Student: The target is a DUF6385 domain-containing protein from Bacillales.

Target sequence: MLGATITTGTLSSVTAISQKSFLEQETLGITTADALTPLSPVTTSILGLYSFFVYNSGTNPVNTQVEVSADGTHYFVDTISIDPLAAGSVDVLVPARFLKYTRLSYSSTTPGSPSTIDVIVNAQGT

Starting antibody Fv: VH: QVQLQESGPGLVKPSETLSLTCTVSGGSIISRYYTWGWIRQPPGKGLEWIGSIYSGVFTFYNPSLKSRVTISVDTSKNQFSLKMNSMTAADTAVYYCAREEGTQLSEGRYRFLHYFDYWGQGTLVTVSS VL: QSALTQPPSVSGAPGQRVAISCTGSSANLAAGYAVHWYQQLPRTAPKLLIYGANKRASGVPDRFSGSQSGTSASLVITGLQPEDEADYFCQSARSSRFALVFGTGTKVTVL

Predicted complex (target, then binder):
């Protein structure tokens, strides 16, 4: 299986068989809002492991969830935790389902009480 | 029972790069639960966290050291390593590797607990010409 | 930077109670980060003693207890024993420019 998975922003799938492949995207210093807000989706169907690292550096709790989509328009919640990400906490979210598009969405747990989060997306394949 | 052991040179010349390795036995360094850290202690002084690595890929560095520190893994040897550039006499210390605890909150969601439950014995690194 | 302040030393006679304070700031202890405690016997690595503010690590005697409120935490040793003579460090995290931070350390001397 060659080159078919190589596009801008994706990991090299076949060329990396003998070498570890790594994709990292960072969105730092996000101010949360009451409305559920998605980050840009990760576009890859071949990667073996996706992880969303979320750090709450602010003072208020934040809800987070992973969403997946086959078409990039209609997103479904893959995993959700009722437990908010408390101030100062760090969580890793690992999708159970893999469709063409995967994204993290967030919202302020307490209306009117925003926080600051950092999100790092890593995808590792070979 | 998890055990950690530091290895590497005990002497480094000023301006050179320190390279240390921690060998882990009794558990895998690729884990959704555990994070692997480096901590140092200058002789007669307190403890300073250097940085940590989670699942072979997520790194966290002390902001005061970030510009000269790299932490990496070798999964085939179950080892993680510290590289610290531009060493000076102020970097003389005992260097420890340690395991950070974590927990699973739900399927696919893991939380870092930020405390170290197992430590290596430590290795003294002296920076001298 | 060490963000957590401890007294340099405390002392007590065998059987007595000693307390070690750990004082932080709004960026760590008051922000909801738990305090953890380590015991370091002479010429040895630190050993986890208390985690999550008040939970004892495996094998730690119940004469060790921890508490945390606001910007302060405390480690209490009741029934002080000669083997408790060691250095004790608190540790937490910091939200501003994330870091794991240790306290300045306290030497406990048994008289």
């Amino acid at each position: 299986m060659l080159g078919a998975t190589i596009t801008t922003g994706t990991l090299s799938s076949v060329t990396a068989i003998s070498q570890k492949s790594f994709l990292e995207q960072e969105t730092l210093g996000i101010t949360t809002a009451d409305a559920l807000t998605p980050l840009s989706p990760v576009t890859t169907s071949i990667l073996g492991l996706y992880s969303f690292f979320v750090y709450n550096s602010g003072t208020n709790p934040v809800n987070t969830q992973v969403e997946v989509s086959a078409d990039g328009t209609h997103y479904f919640v893959d995993t959700i935790s009722i437990d908010p990400l408390a101030a100062g906490s760090v969580d890793v979210l690992v999708p159970a389902r893999f469709l063409k598009y995967t994204r993290l969405s967030y919202s302020s747990t307490t209306p009117g009480s925003p926080s600051t989060i950092d999100v790092i997306v890593n995808a590792q394949g070979t | 029972q998890v055990q950690l052991q530091e290895s590497g040179p005990g002497l480094v010349k000023p301006s050179e790069t320190l390279s240390l390795t921690c060998t882990v036995s009794g558990g895998s360094i690729i884990s959704r639960y555990y994070t692997w850290g480096w901590i140092r202690q200058p002789p007669g002084k307190g403890l300073e966290w250097i940085g940590s690595i989670y699942s072979g890929v997520f790194t966290f560095y002390n902001p005061s050291l970030k510009s000269r520190v790299t932490i990496s893994v070798d999964t085939s040897k179950n080892q993680f390593s510290l590289k610290m550039n531009s060493m000076t006499a102020a970097d003389t210390a005992v260097y420890y590797c340690a395991r950070e605890e974590g927990t699973q909150l739900s399927e696919g969601r893991y939380r870092f607990l930020h405390y170290f439950d197992y430590w290596g014995q430590g290795t003294l690194v002296t920076v001298s010409s | 930077q060490s963000a957590l302040t401890q007294p340099p030393s405390v002392s007590g006679a065998p059987g007595q109670r000693v307390a070690i304070s750990c004082t932080g700031s709004s960026a760590n202890l008051a922000a909801g980060y738990a305090v953890h405690w380590y015991q370091q016997l002479p010429r040895t690595a630190p050993k986890l003693l208390i985690y999550g503010a008040n939970k004892r690590a495996s094998g730690v005697p119940d004469r060790f207890s921890g508490s945390q409120s606001g910007t302060s935490a405390s480690l209490v040793i009741t029934g002080l024993q000669p083997e408790d003579e060691a250095d004790y460090f608190c540790q937490s995290a910091r939200s501003s420019r994330f870091a794991l931070v240790f306290g300045t350390g306290t030497k406990v001397t048994v008289l």

Tutor: All the structures and binding outcomes here are computed predictions, not measurements.

Student: Numbering sequentially along each chain, the first step is H:G108L. Is it worth synthesizing if I want tighter binding?

Tutor: No, it is predicted to bind far worse. H:G108, in CDR-H3, hydrogen bonds backbone to backbone with V94 on a target strand. The leucine variant has no reliable pose to inspect, but such close pairing may need glycine's small size or flexibility.

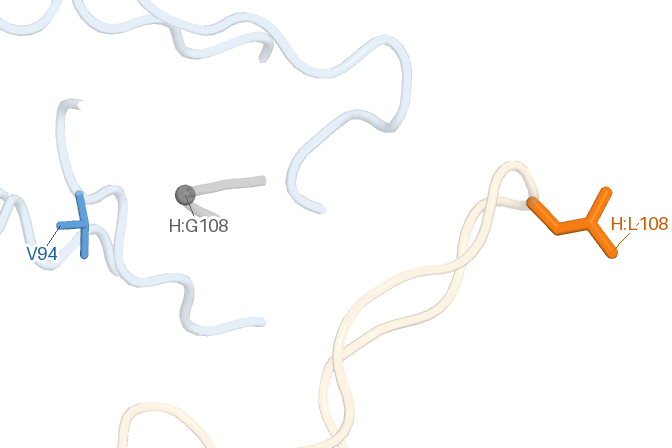
H:G108L is overlaid on the earlier pose near target V94, with the old residue gray, the new orange and the target blue. In every panel, a dashed line is a polar contact in that particular model; the text goes by what most predictions agree on, which may be fewer bonds.

Student: Does H:R109Q/H:Y110Q weaken the interaction with the target?

Tutor: Yes, the predicted interaction is much weaker, and the binder cannot be placed with confidence. In the starting CDR-H3, H:R109 forms a salt bridge with target D91 and hydrogen bonds to T64, S81 and the D83 backbone. H:Y110 pairs with the backbone of target V92 and rests against V94. The glutamines remove a charge and a ring together, so this step cannot apportion the blame.

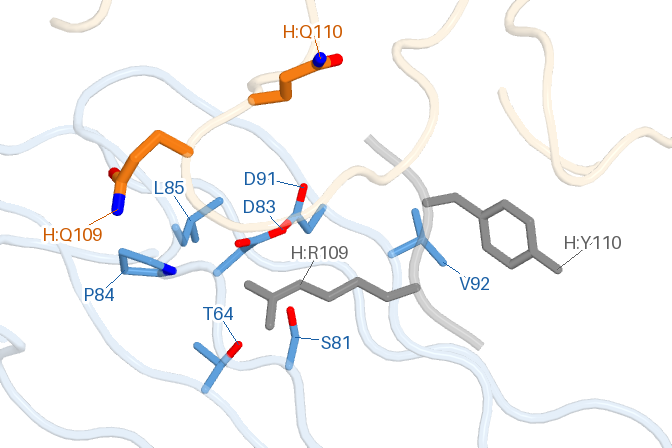
H:R109Q/H:Y110Q is overlaid on the earlier pose near target T64, S81, D83, D91 and V92.

Student: Give me a verdict on H:G108V: tighter, looser or the same?

Tutor: Far looser, by prediction, and again without a dependable pose. Valine is smaller than leucine but branches right beside the backbone. Both failures suggest that pairing with target V94 leaves little room for bulk.

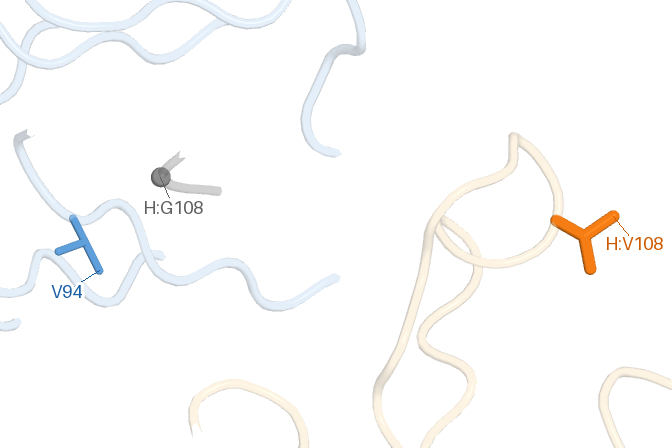
H:G108V is overlaid on the earlier pose beside target V94.

Student: Does L:F98N weaken binding?

Tutor: Yes, modelled binding falls sharply, and no convincing complex emerges. L:F98, in CDR-L3, lies against target Y55. A short, polar asparagine probably cannot replace the broad surface that one aromatic ring offers another.

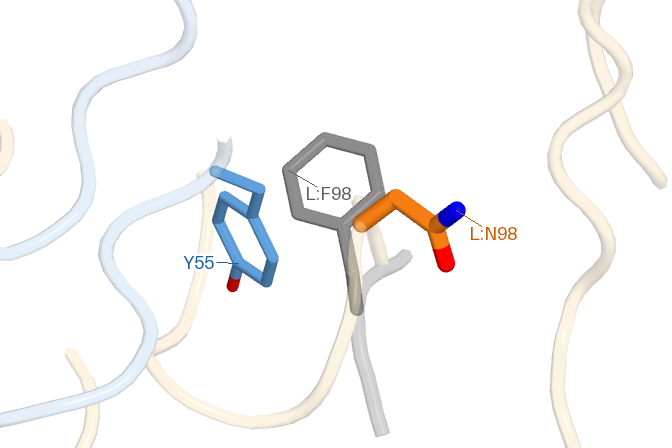
L:F98N is shown with target Y55.

Student: How would you rate H:R111Y?

Tutor: Very harmful, the predictions say. H:R111, in CDR-H3, makes a salt bridge with target D91 and a hydrogen bond to the P84 backbone. The variant's pose is uncertain, but tyrosine lacks the positive charge and flexible reach that appear to suit this acidic spot.

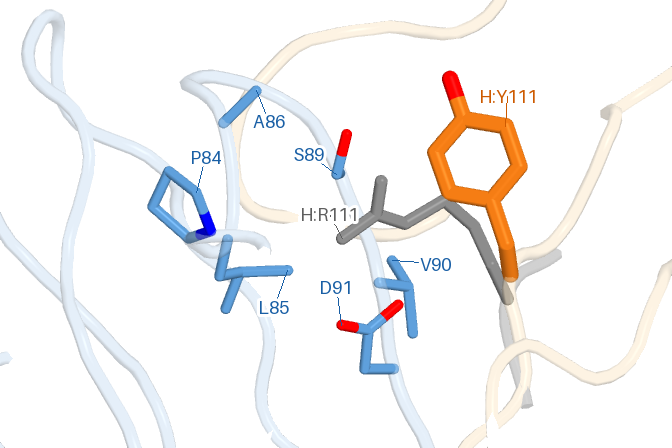
H:R111Y is overlaid on the earlier pose near target P84, L85 and D91.

Student: Would H:V57I be worth making for tighter binding?

Tutor: Yes, it is expected to bind better, and it becomes the best design so far. Valine at this CDR-H2 position touches target F22, whereas isoleucine settles against target N122. H:R32 also gains contact with target V94. The extra carbon may help the loop sit more snugly on the strands.

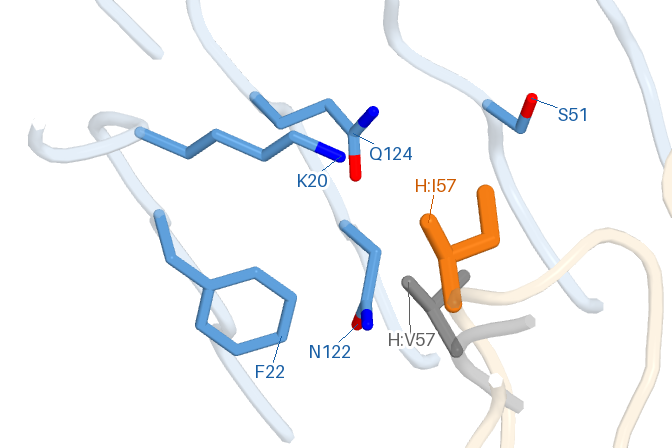
H:V57I is shown with target F22, N122 and Q124.

Student: With that change kept, does H:R111K weaken the interaction?

Tutor: Yes, the computed interaction weakens, and the binder takes a different pose. Lysine only grazes target G88 and S89, losing arginine's links to D91 and P84. Charge alone seems insufficient; arginine's length and flat, hydrogen-bonding tip probably matter too.

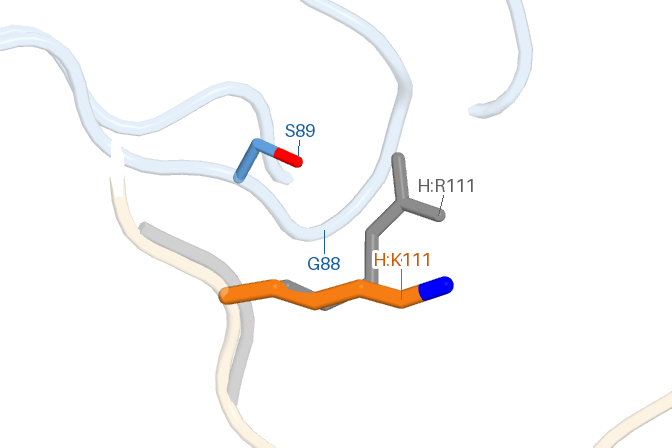
H:R111K is shown near target G88 and S89, with the old binder overlaid on the new pose.

Student: What is the verdict on H:R32V/L:Y33S: tighter, looser or the same?

Tutor: About the same in predicted binding, so the pair is not kept. In CDR-H1, valine loses arginine's contact with target V94, while in CDR-L1, serine merely brushes target G88, where tyrosine rests. The pose shifts, and H:R109 gains a hydrogen bond to the backbone of target T64, which may offset the losses.

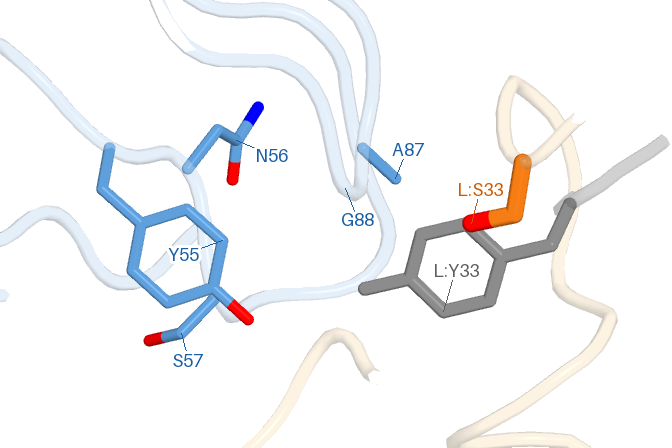
L:Y33S is shown with target Y55, S57, A87 and G88.

Student: Does H:S31D/L:A53S weaken binding?

Tutor: No, it greatly strengthens predicted binding, and both changes join H:V57I in the best design so far. Neither position, in CDR-H1 and CDR-L2 respectively, touches the target steadily before or after. Elsewhere, H:F58 gains contact with target V92, and H:R109 and H:H114 gain hydrogen bonds to the backbones of target T64 and G88. Meanwhile H:R109 loses its bond to target S81, L:S95 its bond to target Y55, and H:F112 its contact with target F53. This reshuffling does not explain so large a gain, and neither change can be credited alone.

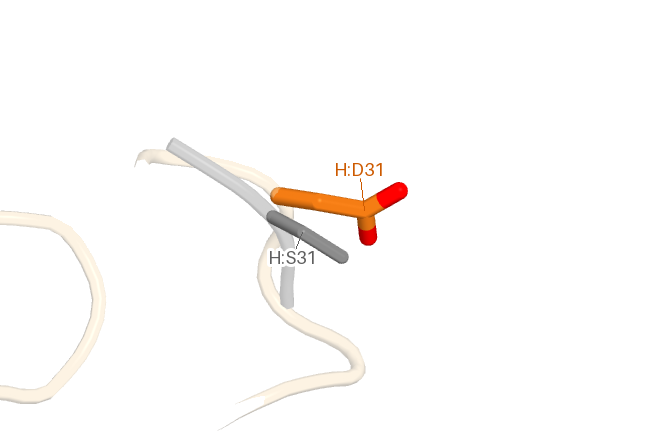
H:S31D is shown, with no target residue near enough to draw.

Student: On that background, how does H:Y110F rate?

Tutor: Harmful to binding, in the prediction. Phenylalanine keeps the backbone pairing with target V92 and the contact with V94, yet H:R32 leaves target V94 and H:I57 leaves target Q124. The tyrosine hydroxyl may help position neighbouring loops, though this residue's own contacts do not explain the drop.

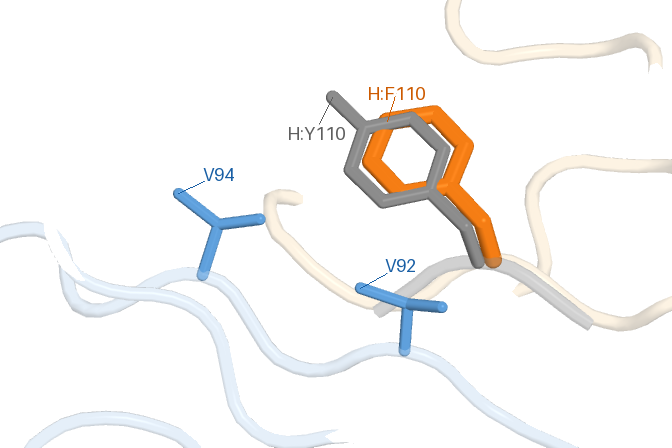
H:Y110F is shown with target V92 and V94.

Student: Is H:R109F/L:Y33L worth synthesizing for a tighter binder?

Tutor: No, expected binding is far worse, with no trustworthy pose. In the best design so far, H:R109 hydrogen bonds to target T64 and pairs with the charge of D91. L:Y33 hydrogen bonds to the backbones of target S57 and G58 and lies against A87 and G88. Neither new side chain can make those polar links, so either could contribute.

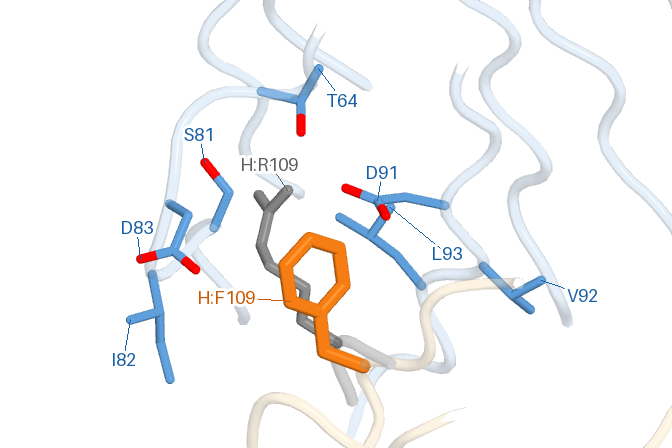
H:R109F is shown with target T64, D83, D91 and L93.

Student: Does L:Y33L alone weaken the interaction?

Tutor: Yes, the modelled interaction weakens, though less than with the pair. Leucine still meets target G88 but loses the bonds to S57 and G58. L:S95 regains its bond to target Y55, while H:F58, H:H114 and L:S96 lose links to target V92, G88 and S57, respectively. The milder outcome suggests that H:R109F adds damage of its own.

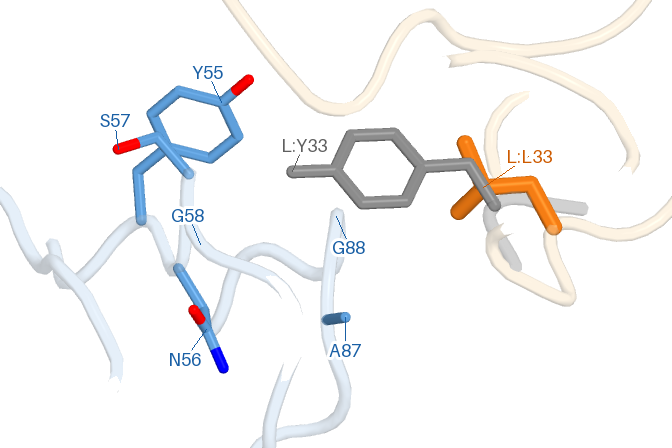
L:Y33L is shown with target S57, G58, A87 and G88.

Student: And H:R109Q alone: tighter, looser or the same?

Tutor: Tighter, as computed, making it the best design so far. Glutamine trades the salt bridge with target D91 for a hydrogen bond, leaves T64, bonds to the I82 backbone and nestles against S81, I82 and L93. H:L105 and H:S106 now reach target I82, and H:R111 bonds to the backbone of target D83, although L:S96 loses its bond to target S57. A shorter polar side chain may let CDR-H3 fit this target loop more closely. That casts suspicion on H:Y110Q in the earlier pair, though the background differs.

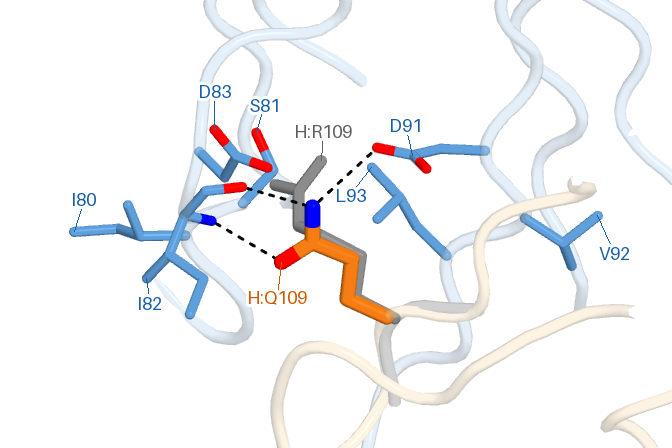
H:R109Q is shown with target S81, I82, D91 and L93.

Student: Added to that design, does H:I57Y/L:S95I weaken binding?

Tutor: Yes, predicted binding drops. Tyrosine stays against target N122 and hydrogen bonds to S51, but gives up Q124. The CDR-L3 position only skims the target with either residue. H:G56 also loses its backbone bond to target Q124, H:F58 its contact with target V92, and H:Q109 its packing against target I82. The larger ring may displace CDR-H2, but the two changes are not separated.

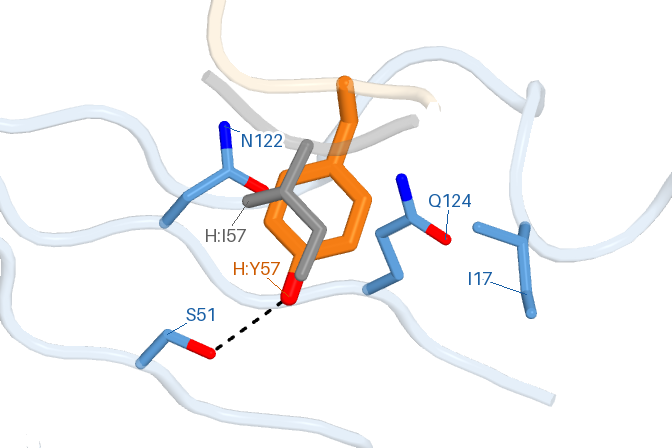
H:I57Y is shown with target S51, N122 and Q124.

Student: Which design ranks best overall?

Tutor: The one carrying H:S31D/H:V57I/H:R109Q/L:A53S, which is predicted to bind far better than the start and has a confidently modelled interface.

Its sequence: VH: QVQLQESGPGLVKPSETLSLTCTVSGGSIIDRYYTWGWIRQPPGKGLEWIGSIYSGIFTFYNPSLKSRVTISVDTSKNQFSLKMNSMTAADTAVYYCAREEGTQLSEGQYRFLHYFDYWGQGTLVTVSS VL: QSALTQPPSVSGAPGQRVAISCTGSSANLAAGYAVHWYQQLPRTAPKLLIYGSNKRASGVPDRFSGSQSGTSASLVITGLQPEDEADYFCQSARSSRFALVFGTGTKVTVL

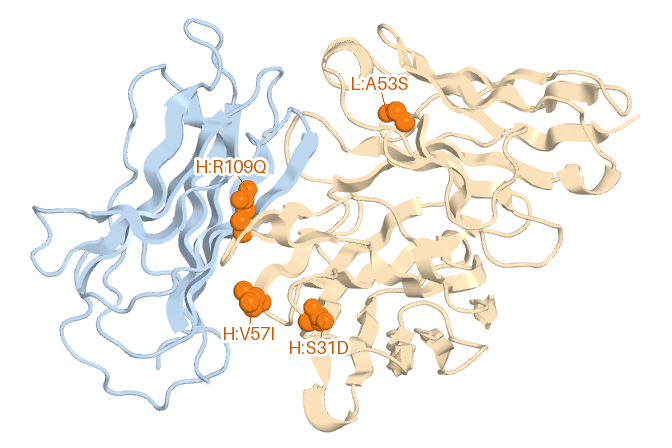
The final complex has the target in pale blue and the binder in pale orange, with side chains that differ from the start as orange spheres.

Student: So what does this target want from a binder?

Tutor: The predictions favor a CDR-H3 that runs along a target strand, with the backbones of H:G108, H:Y110 and H:F112 bonding to target V94, V92 and V90. They prefer glycine at H:108, tyrosine at H:110 and, around target D91, glutamine at H:109 and arginine at H:111.

Around that core, they favor H:I57 against target N122 and Q124, aromatic L:F98 against target Y55, and L:Y33 bonding to the target loop at S57 and G58, although serine there is tolerated alongside H:R32V in an earlier background. H:Y54, H:F58 and H:F60 cover a hydrophobic patch including target F53 and V92, but are never varied. H:S31D/L:A53S is favored as a pair despite lacking steady target contact.

They argue against bulk at H:108, lysine or tyrosine at H:111, phenylalanine at H:110, leucine at L:33 and asparagine at L:98. Even a conservative swap can cost predicted binding here, while giving up a salt bridge for a better-fitting polar residue can improve it.